Q: How does a binder grip a site made mostly of beta strands, where greasy and aromatic side chains need covering, backbone groups need hydrogen-bond partners, and lysines add positive charge? The target is a T9SS type A sorting domain-containing protein from Flavobacterium sp., and the binder is a nanobody, numbered sequentially along its chain.

Target: SFTIDTKSNGSEYSLSIYNIDGKFITSKFEKTTDNLLQVNMEQYAEGIYFVVLFDKTNSKYNYLKIIKK

Starting binder: EVQLVESGGGLVQPGGSLRLSCAASGVTFSDSISGWFRQAPGKGREFVATHVRSGGSGRTNYADSVKGRFTISRDNAGNSVYLQMNSLRAEDTAVYYCLFDPDSLSGGPIQWLYWGQGTQVTVSS

Predicted complex (target, then binder):
Amino acid sequence: SFTIDTKSNGSEYSLSIYNIDGKFITSKFEKTTDNLLQVNMEQYAEGIYFVVLFDKTNSKYNYLKIIKK
Amino acid sequence: EVQLVESGGGLVQPGGSLRLSCAASGVTFSDSISGWFRQAPGKGREFVATHVRSGGSGRTNYADSVKGRFTISRDNAGNSVYLQMNSLRAEDTAVYYCLFDPDSLSGGPIQWLYWGQGTQVTVSS
């Protein structure tokens, strides 16, 4: 699993995860606290993934990379 | 202090071509991942293309909807990444965003990316 620290209080999020080839992987996550999102990546191959993170509360996009070993 | 500036967008007829550029400052392009995402009106942002450079080789990947029509490339000397868009269609109408990752493997498993303000591409007859 991977934990994303959004550094924000109480915002509502959605996300989309893509592999390096640009294929959609998942939008599933669990919000464990007000600022932590947990994504289970165990069933997916090793590699680099792109995350499009959307803060619905503030209408703001952010992008990040997940490195799965 | 990292800045990415997209340019080259505009209005074009279906079947036409455009070349988008992304100029970077405050960043080194040697071993890096560059990419393009787009956002059509009323939709979320979607993947378009990536260019992964590691050592002396590069690998490109494209969304199925643009394969054969779009080509991503880069110019390390000019700190630029490009998207050549041929055979444009109405569904390619979107704001195109350049993304850059300096590809530091010394960071943790999650790293935030740099991205630009976008350039508008409109395909209309």

A: Every structure and binding outcome here is predicted, not measured. In the starting model, the binder's CDR3 loop pairs backbone to backbone with the target strand running from Y63 to I67. Binder framework residues, including F37, R45 and F47, cover an aromatic surface around target Y18, Y61 and Y63. This design is the first parent sequence, against which variants are compared.

Q: Is Q111W, in CDR3, likely to strengthen binding?

A: No, it is predicted to weaken it. Binder Q111 lies against target K65 and hydrogen-bonds to it through both backbone and side chain. Tryptophan keeps the backbone bond and the packing but loses the side-chain bond. Its bulky ring may be an awkward neighbor for the lysine.

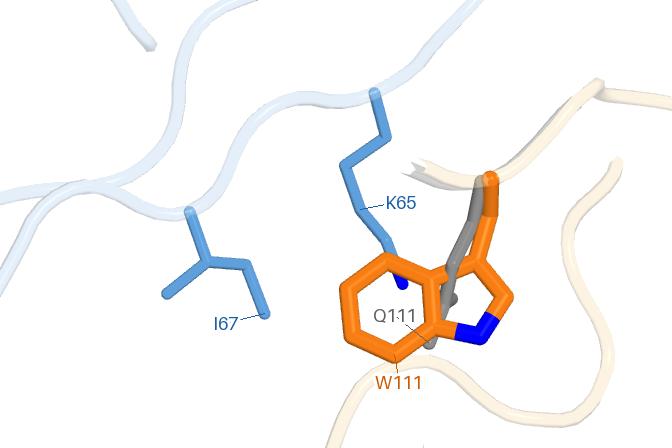
Q111W beside target K65 and I67, with the old side chain gray, the new one orange and target residues blue. Here and below, any dashes link polar atoms that lie close in one sampled model; the text follows the consensus of the predictions, so the two can differ.

Q: Is the nanobody a worse binder after L113V than the parent sequence is?

A: Yes, it is expected to bind worse. Binder L113, in CDR3, pairs with the backbone of target Y63 and rests against Y63, L64 and K65. The variant cannot be placed reliably, so its contacts are unknown. Valine is shorter and branches next to the backbone, which may spoil the fit.

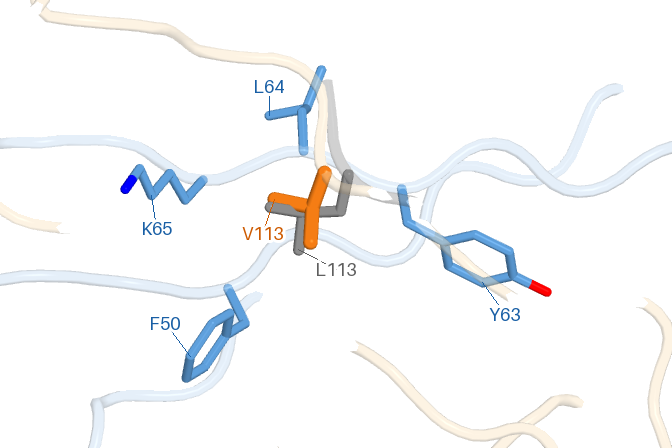
L113V with target F50, Y63, L64 and K65.

Q: What is your best estimate for P109E/Q111T: does it strengthen, weaken or preserve binding?

A: It strengthens it, by this prediction, and becomes the parent sequence. Binder E109 keeps proline's contact with target F2 and its backbone bond to I67. Binder T111 keeps the backbone bond and packing with target K65 but gives up the side-chain bond, so that bond appears dispensable. Threonine favors strands, and glutamate could suit the nearby lysines, but the contacts explain no gain and neither swap can claim it alone.

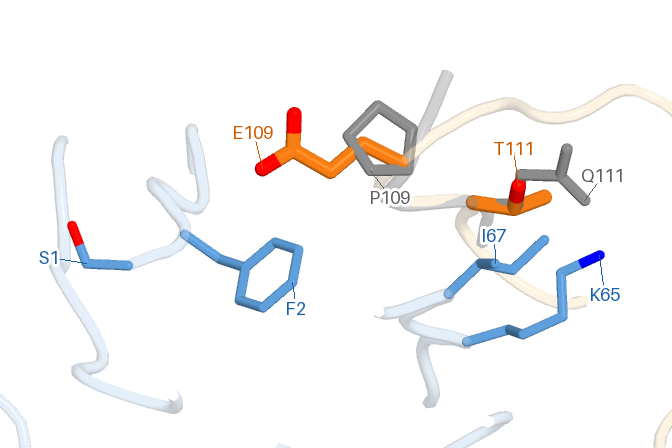
P109E/Q111T with target S1, F2, K65 and I67.

Q: What happens to affinity when G108E is introduced?

A: Predicted affinity holds steady. This CDR3 position only grazes target I67, as glycine or as glutamate, and the new charge finds no partner. The swap is not kept.

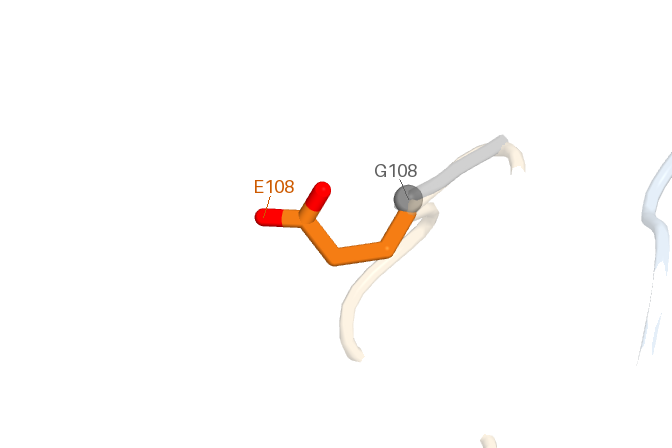
G108E, with no target residue near enough to draw.

Q: Is binding preserved in the S106L/G108E variant?

A: Yes, essentially preserved in the model. Binder residue 106, also in CDR3, has no lasting hold on the target as serine or leucine, and E108 again just brushes target I67. The parent sequence stays.

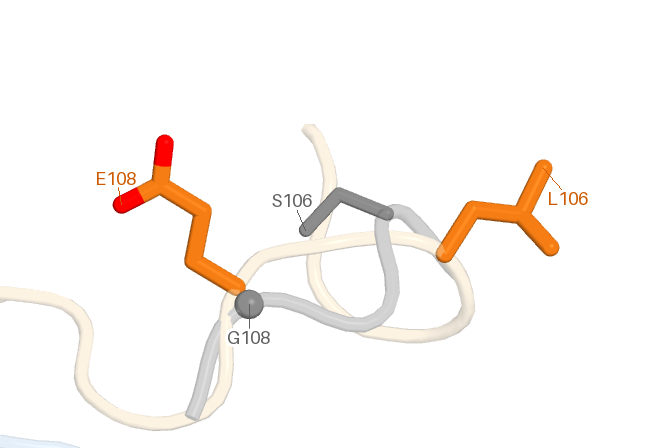
S106L/G108E, with no target residue within drawing range.

Q: Is S30D/L105G likely to strengthen binding?

A: No, the prediction is neutral. Neither binder position, 30 in CDR1 or 105 in CDR3, engages the target consistently before or after. That probably explains why adding a charge and removing a leucine matter so little.

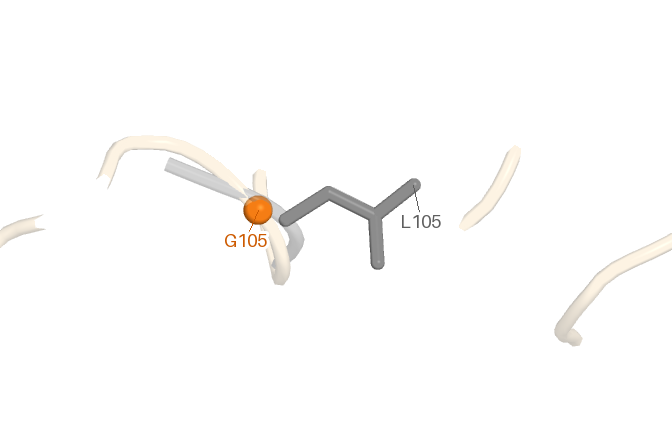
L105G, with no target residue close enough to show.

Q: Does L113Y make a worse binder than the parent sequence?

A: Yes, it is predicted to bind far worse. In the parent sequence, binder L113 nestles among target F50, Y63, L64 and K65. With tyrosine, no dependable bound arrangement emerges. A rigid ring with a polar tip is plausibly too much for that space.

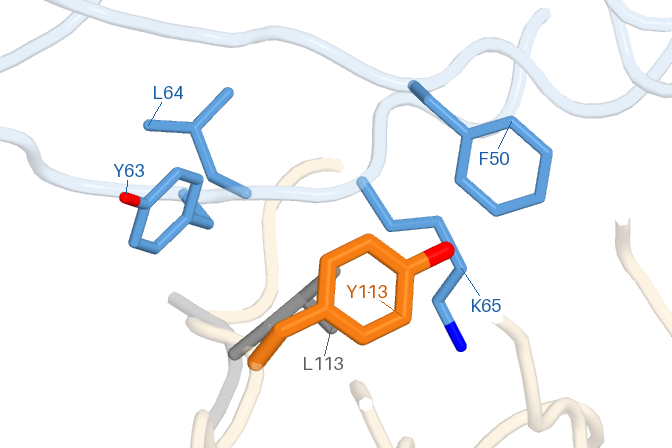
L113Y with target F50, Y63, L64 and K65.

Q: Would you estimate that L113M strengthens, weakens or preserves binding?

A: It preserves it, by this computed estimate. Methionine retains leucine's packing partners and the backbone bond to target Y63, and binder S104 gains a backbone hydrogen bond to target K65. A flexible, nonpolar chain of similar volume can apparently do leucine's job. With no clear gain, leucine stays.

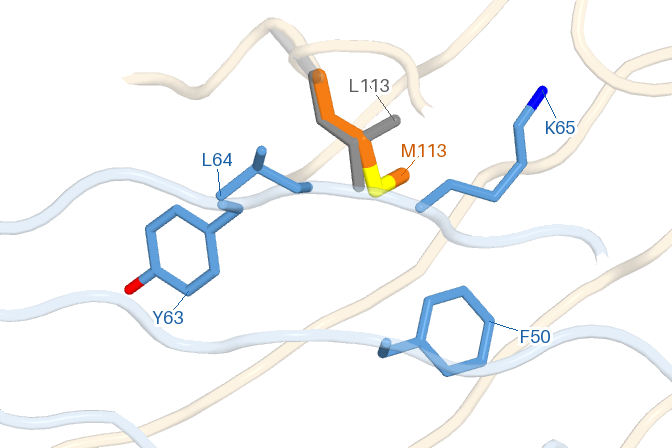
L113M with target F50, Y63, L64 and K65.

Q: What happens to affinity with G58V/G108E?

A: Modelled affinity is about unchanged. Binder residue 58, in CDR2, makes no stable contact in either form, and E108 still only skims target I67. Neither swap is carried forward from this variant.

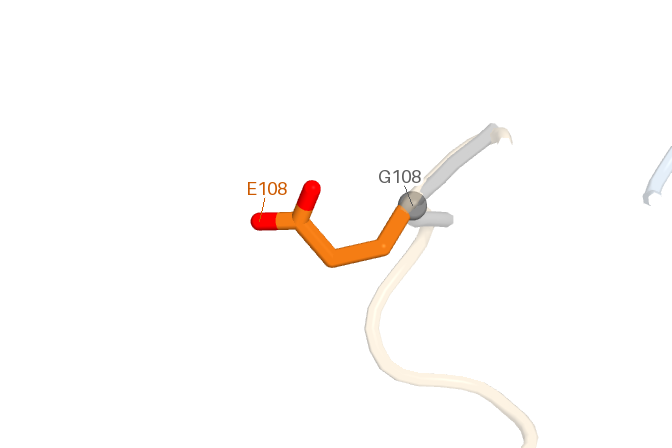
G108E, with no target residue in range to be drawn.

Q: Is binding preserved in the G107T/G108E variant?

A: Preserved and improved, the prediction says, so this becomes the parent sequence. Binder G107 only brushed target I67, whereas T107 makes a backbone hydrogen bond to target K69. E108 remains marginal, and binder I33 loses contact with target I48. Since G108E alone is neutral, G107T seems to make the difference, possibly with help from E108. Replacing flexible glycines may also steady the loop.

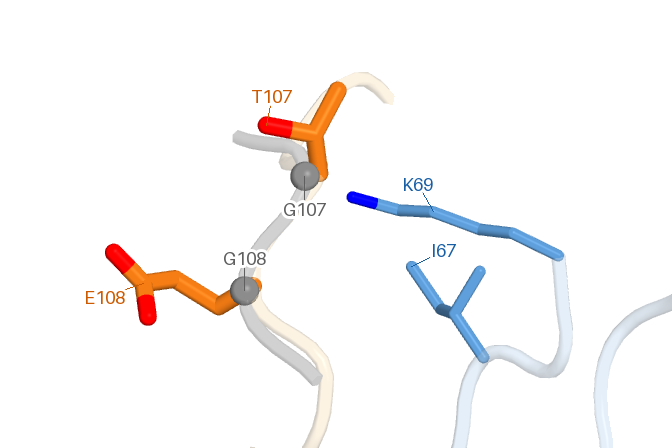
G107T/G108E with target I67 and K69.

Q: Is S106V/L113I likely to strengthen binding?

A: No, it is predicted to weaken it greatly. Binder residue 106 goes from grazing target K65 and I67 to grazing just I67. Binder I113 keeps leucine's contacts, while T111 stops packing against target K65. Those small shifts hardly explain the drop. Isoleucine branches next to the backbone, as valine does, so poor shape at 113 is a suspect, but S106V may share the blame.

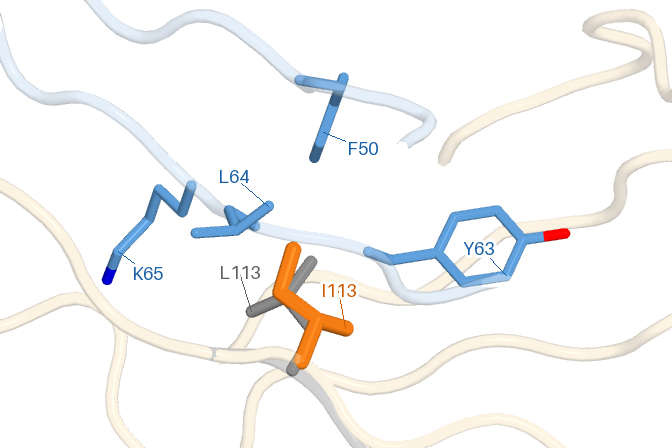
L113I with target F50, Y63, L64 and K65.

Q: Is the nanobody a worse binder after T107W/T111Q?

A: Yes, far worse by prediction. Binder W107 loses the backbone bond to target K69 and scarcely reaches it. Binder Q111 keeps the backbone pairing and packing with target K65, but D103 loses its backbone bond to that lysine. A new salt bridge from binder D64 to target K23 does not compensate. Both swaps remove a threonine introduced in an earlier gain, so either could be responsible.

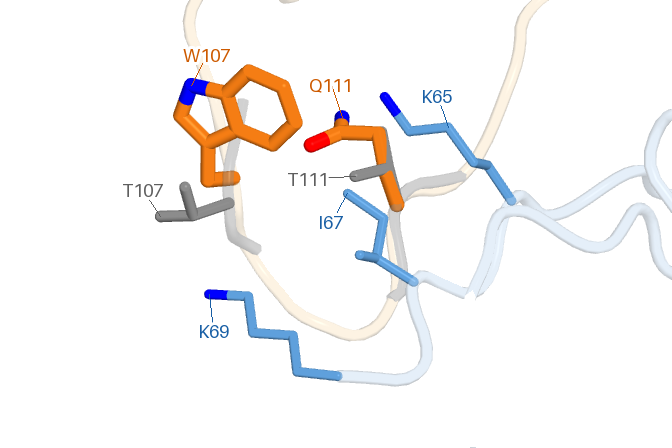
T107W/T111Q with target K65, I67 and K69.

Q: By your best estimate, does E109L/W112D strengthen, weaken or preserve binding?

A: It weakens it sharply, by this prediction. Binder W112, in CDR3, spreads across target I4, T6, L53, N62 and L64, and aspartate reaches only L64. Binder L109 keeps its backbone bond but trades target F2 for I67 and K69, while T111 loses its packing against target K65. Putting a small charged group on a largely greasy patch is the likelier cause, though it is not isolated.

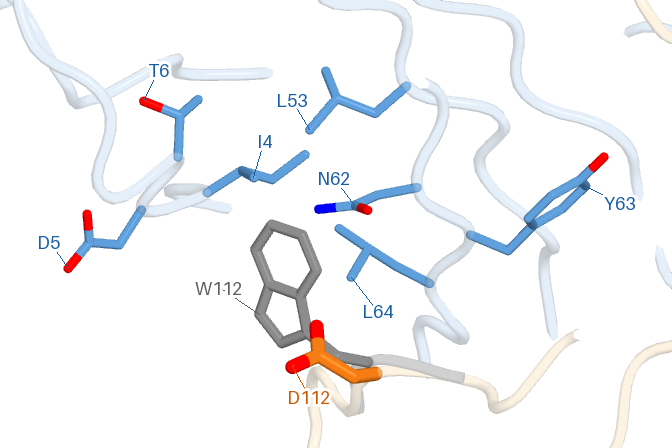
W112D with target residues including I4, T6, L53, N62 and L64.

Q: What happens to affinity when S54R/E109P is introduced?

A: Computed affinity stays level, and the parent sequence stands. Binder residue 54, in CDR2, goes from no stable contact to a light touch on target I48. Binder P109 matches glutamate's contact with target F2 and backbone bond to I67. Target K23 gains a salt bridge with binder D64, but also a like-charged neighbor in binder K67. Position 109 seems not to need its charge.

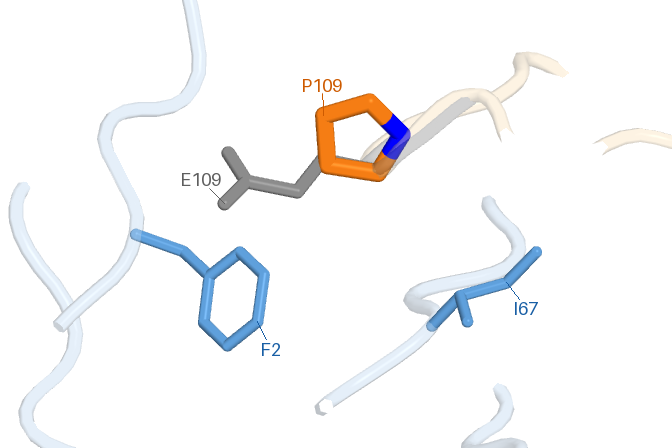
E109P with target F2 and I67.

Q: Is binding preserved in the E108F/W112H variant?

A: No, predicted binding is much reduced. Binder H112 retains only target L64 from tryptophan's broad footprint, and T111 again loses its packing against target K65. Binder F108 now leans on target K69, while binder I33 and I110 pick up target I48 and L64 respectively. Those additions fall short, which suggests that a small, polar ring cannot replace tryptophan, although E108F may also contribute.

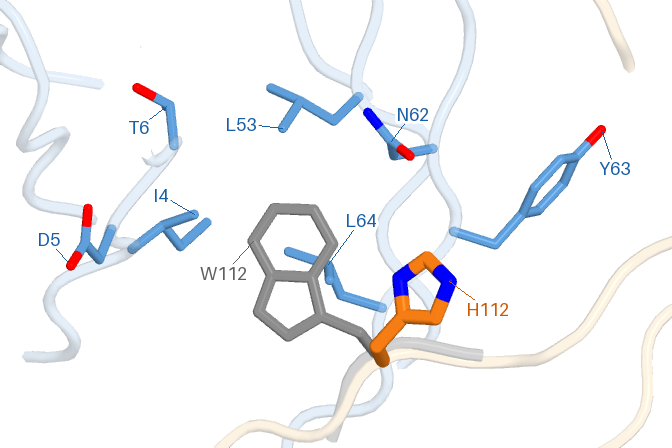
W112H with target residues including I4, T6, L53, N62 and L64.

Q: Is V52Y/L99N likely to strengthen binding?

A: No, it is expected to weaken it severely. In binder CDR2, Y52 keeps valine's contact with target I20 and adds I48. In CDR3, N99 touches target Y63 as leucine did, and binder W115 gains target Y61. The contacts do not explain the loss. A polar amide may be a poor cover for the Y63 ring, or the new tyrosine may crowd its surroundings.

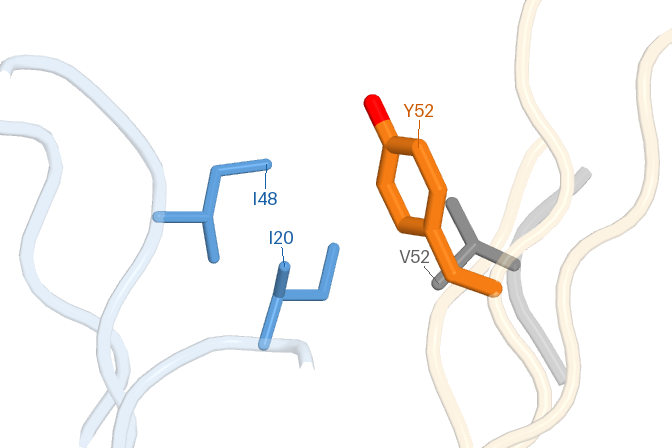
V52Y with target I20 and I48.

Q: Is the nanobody a worse binder after T50W/I110H?

A: Yes, the model has it binding far worse. Binder residue 50, in CDR2, meets target F50 as threonine or tryptophan. Binder H110, in CDR3, keeps isoleucine's contact with target F2 and adds L64 and I66, but binder T111 and L113 both stop packing against target K65. Extra bulk at 50, or a polar ring among greasy neighbors at 110, may displace the paired strand.

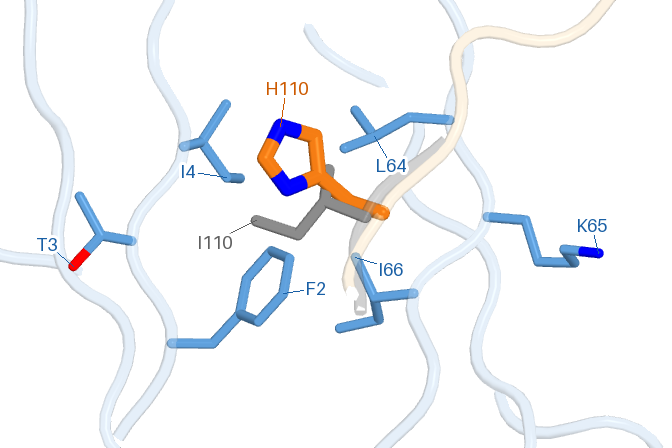
I110H with target residues including F2, I4, L64 and I66.

Q: What is your best estimate for S106L: stronger, weaker or preserved binding?

A: Stronger, by this prediction, and it becomes the parent sequence. Binder L106 only brushes target K65 and I67, as serine did, and now also I48. Elsewhere, binder I33 regains target I48 and binder F47 reaches target F50. Binder D103 exchanges its backbone bond to target K65 for a salt bridge, while T111 loses packing there, so that loss is not always harmful. Leucine may act indirectly by settling the loop. The earlier, neutral S106L/G108E variant differs only in lacking T107, suggesting that the benefit depends on it.

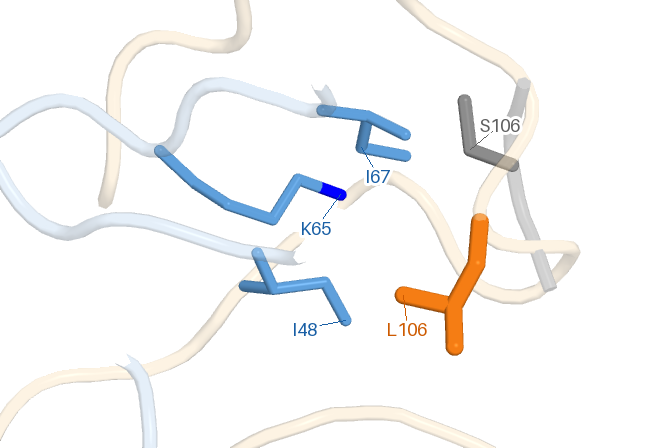
S106L with target I48, K65 and I67.

Q: What happens to affinity when L99S/L106I is introduced?

A: Predicted affinity falls steeply. In the parent sequence, binder L99 covers target Y63 and L106 skims target I48, K65 and I67. The variant has no trustworthy placement, so new contacts cannot be read. Both polar replacements at 99 appear in much poorer variants, as do valine and isoleucine at 106, but always alongside another swap.

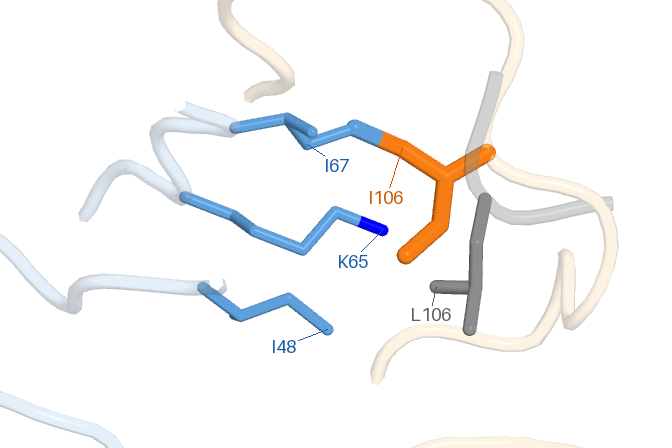
L106I with target I48, K65 and I67.

Q: Which design comes out best overall?

A: The one carrying S106L/G107T/G108E/P109E/Q111T, all in CDR3. It is predicted to bind far better than the start, with a confidently modelled interface.

Final binder: EVQLVESGGGLVQPGGSLRLSCAASGVTFSDSISGWFRQAPGKGREFVATHVRSGGSGRTNYADSVKGRFTISRDNAGNSVYLQMNSLRAEDTAVYYCLFDPDSLLTEEITWLYWGQGTQVTVSS

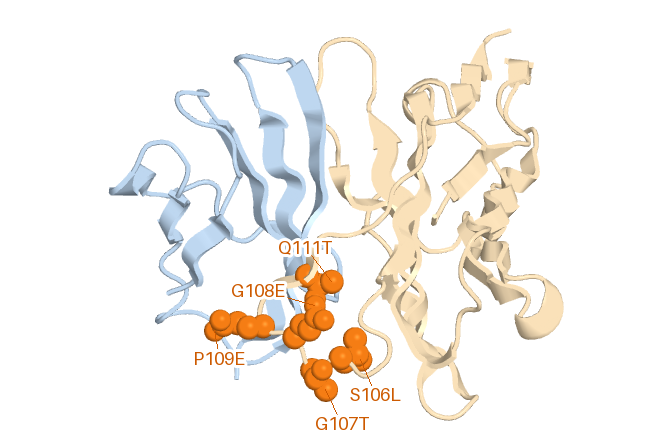
The whole final complex, target pale blue and binder pale orange, with side chains that differ from the start as orange spheres.

Q: What does this target want from a binder?

A: The predictions favor backbone pairing of binder 109, 111 and 113 with target I67, K65 and Y63. Position 113 wants leucine or methionine, and 112 appears to want tryptophan spanning the patch around target I4, L53 and L64. Compact threonine suits 111, while 109 seems to accept glutamate or proline. Binder L106 and T107 are favored together, probably for shaping the loop, and D101 and D103 supply negative charge for target K65. Binder framework residues F37, Q39, R45, F47 and W115 engage the target's aromatic face throughout, though no swap probes them.

The clearest things to avoid are valine or tyrosine at binder 113 and tryptophan at 111. On the weaker evidence of paired swaps, the predictions also disfavor isoleucine at 113, smaller or polar side chains at 112, polar ones at 99 and 110, and large rings at 50, 52 and 107. Throughout, a side chain's fit seems to matter more than how many neighbors it touches.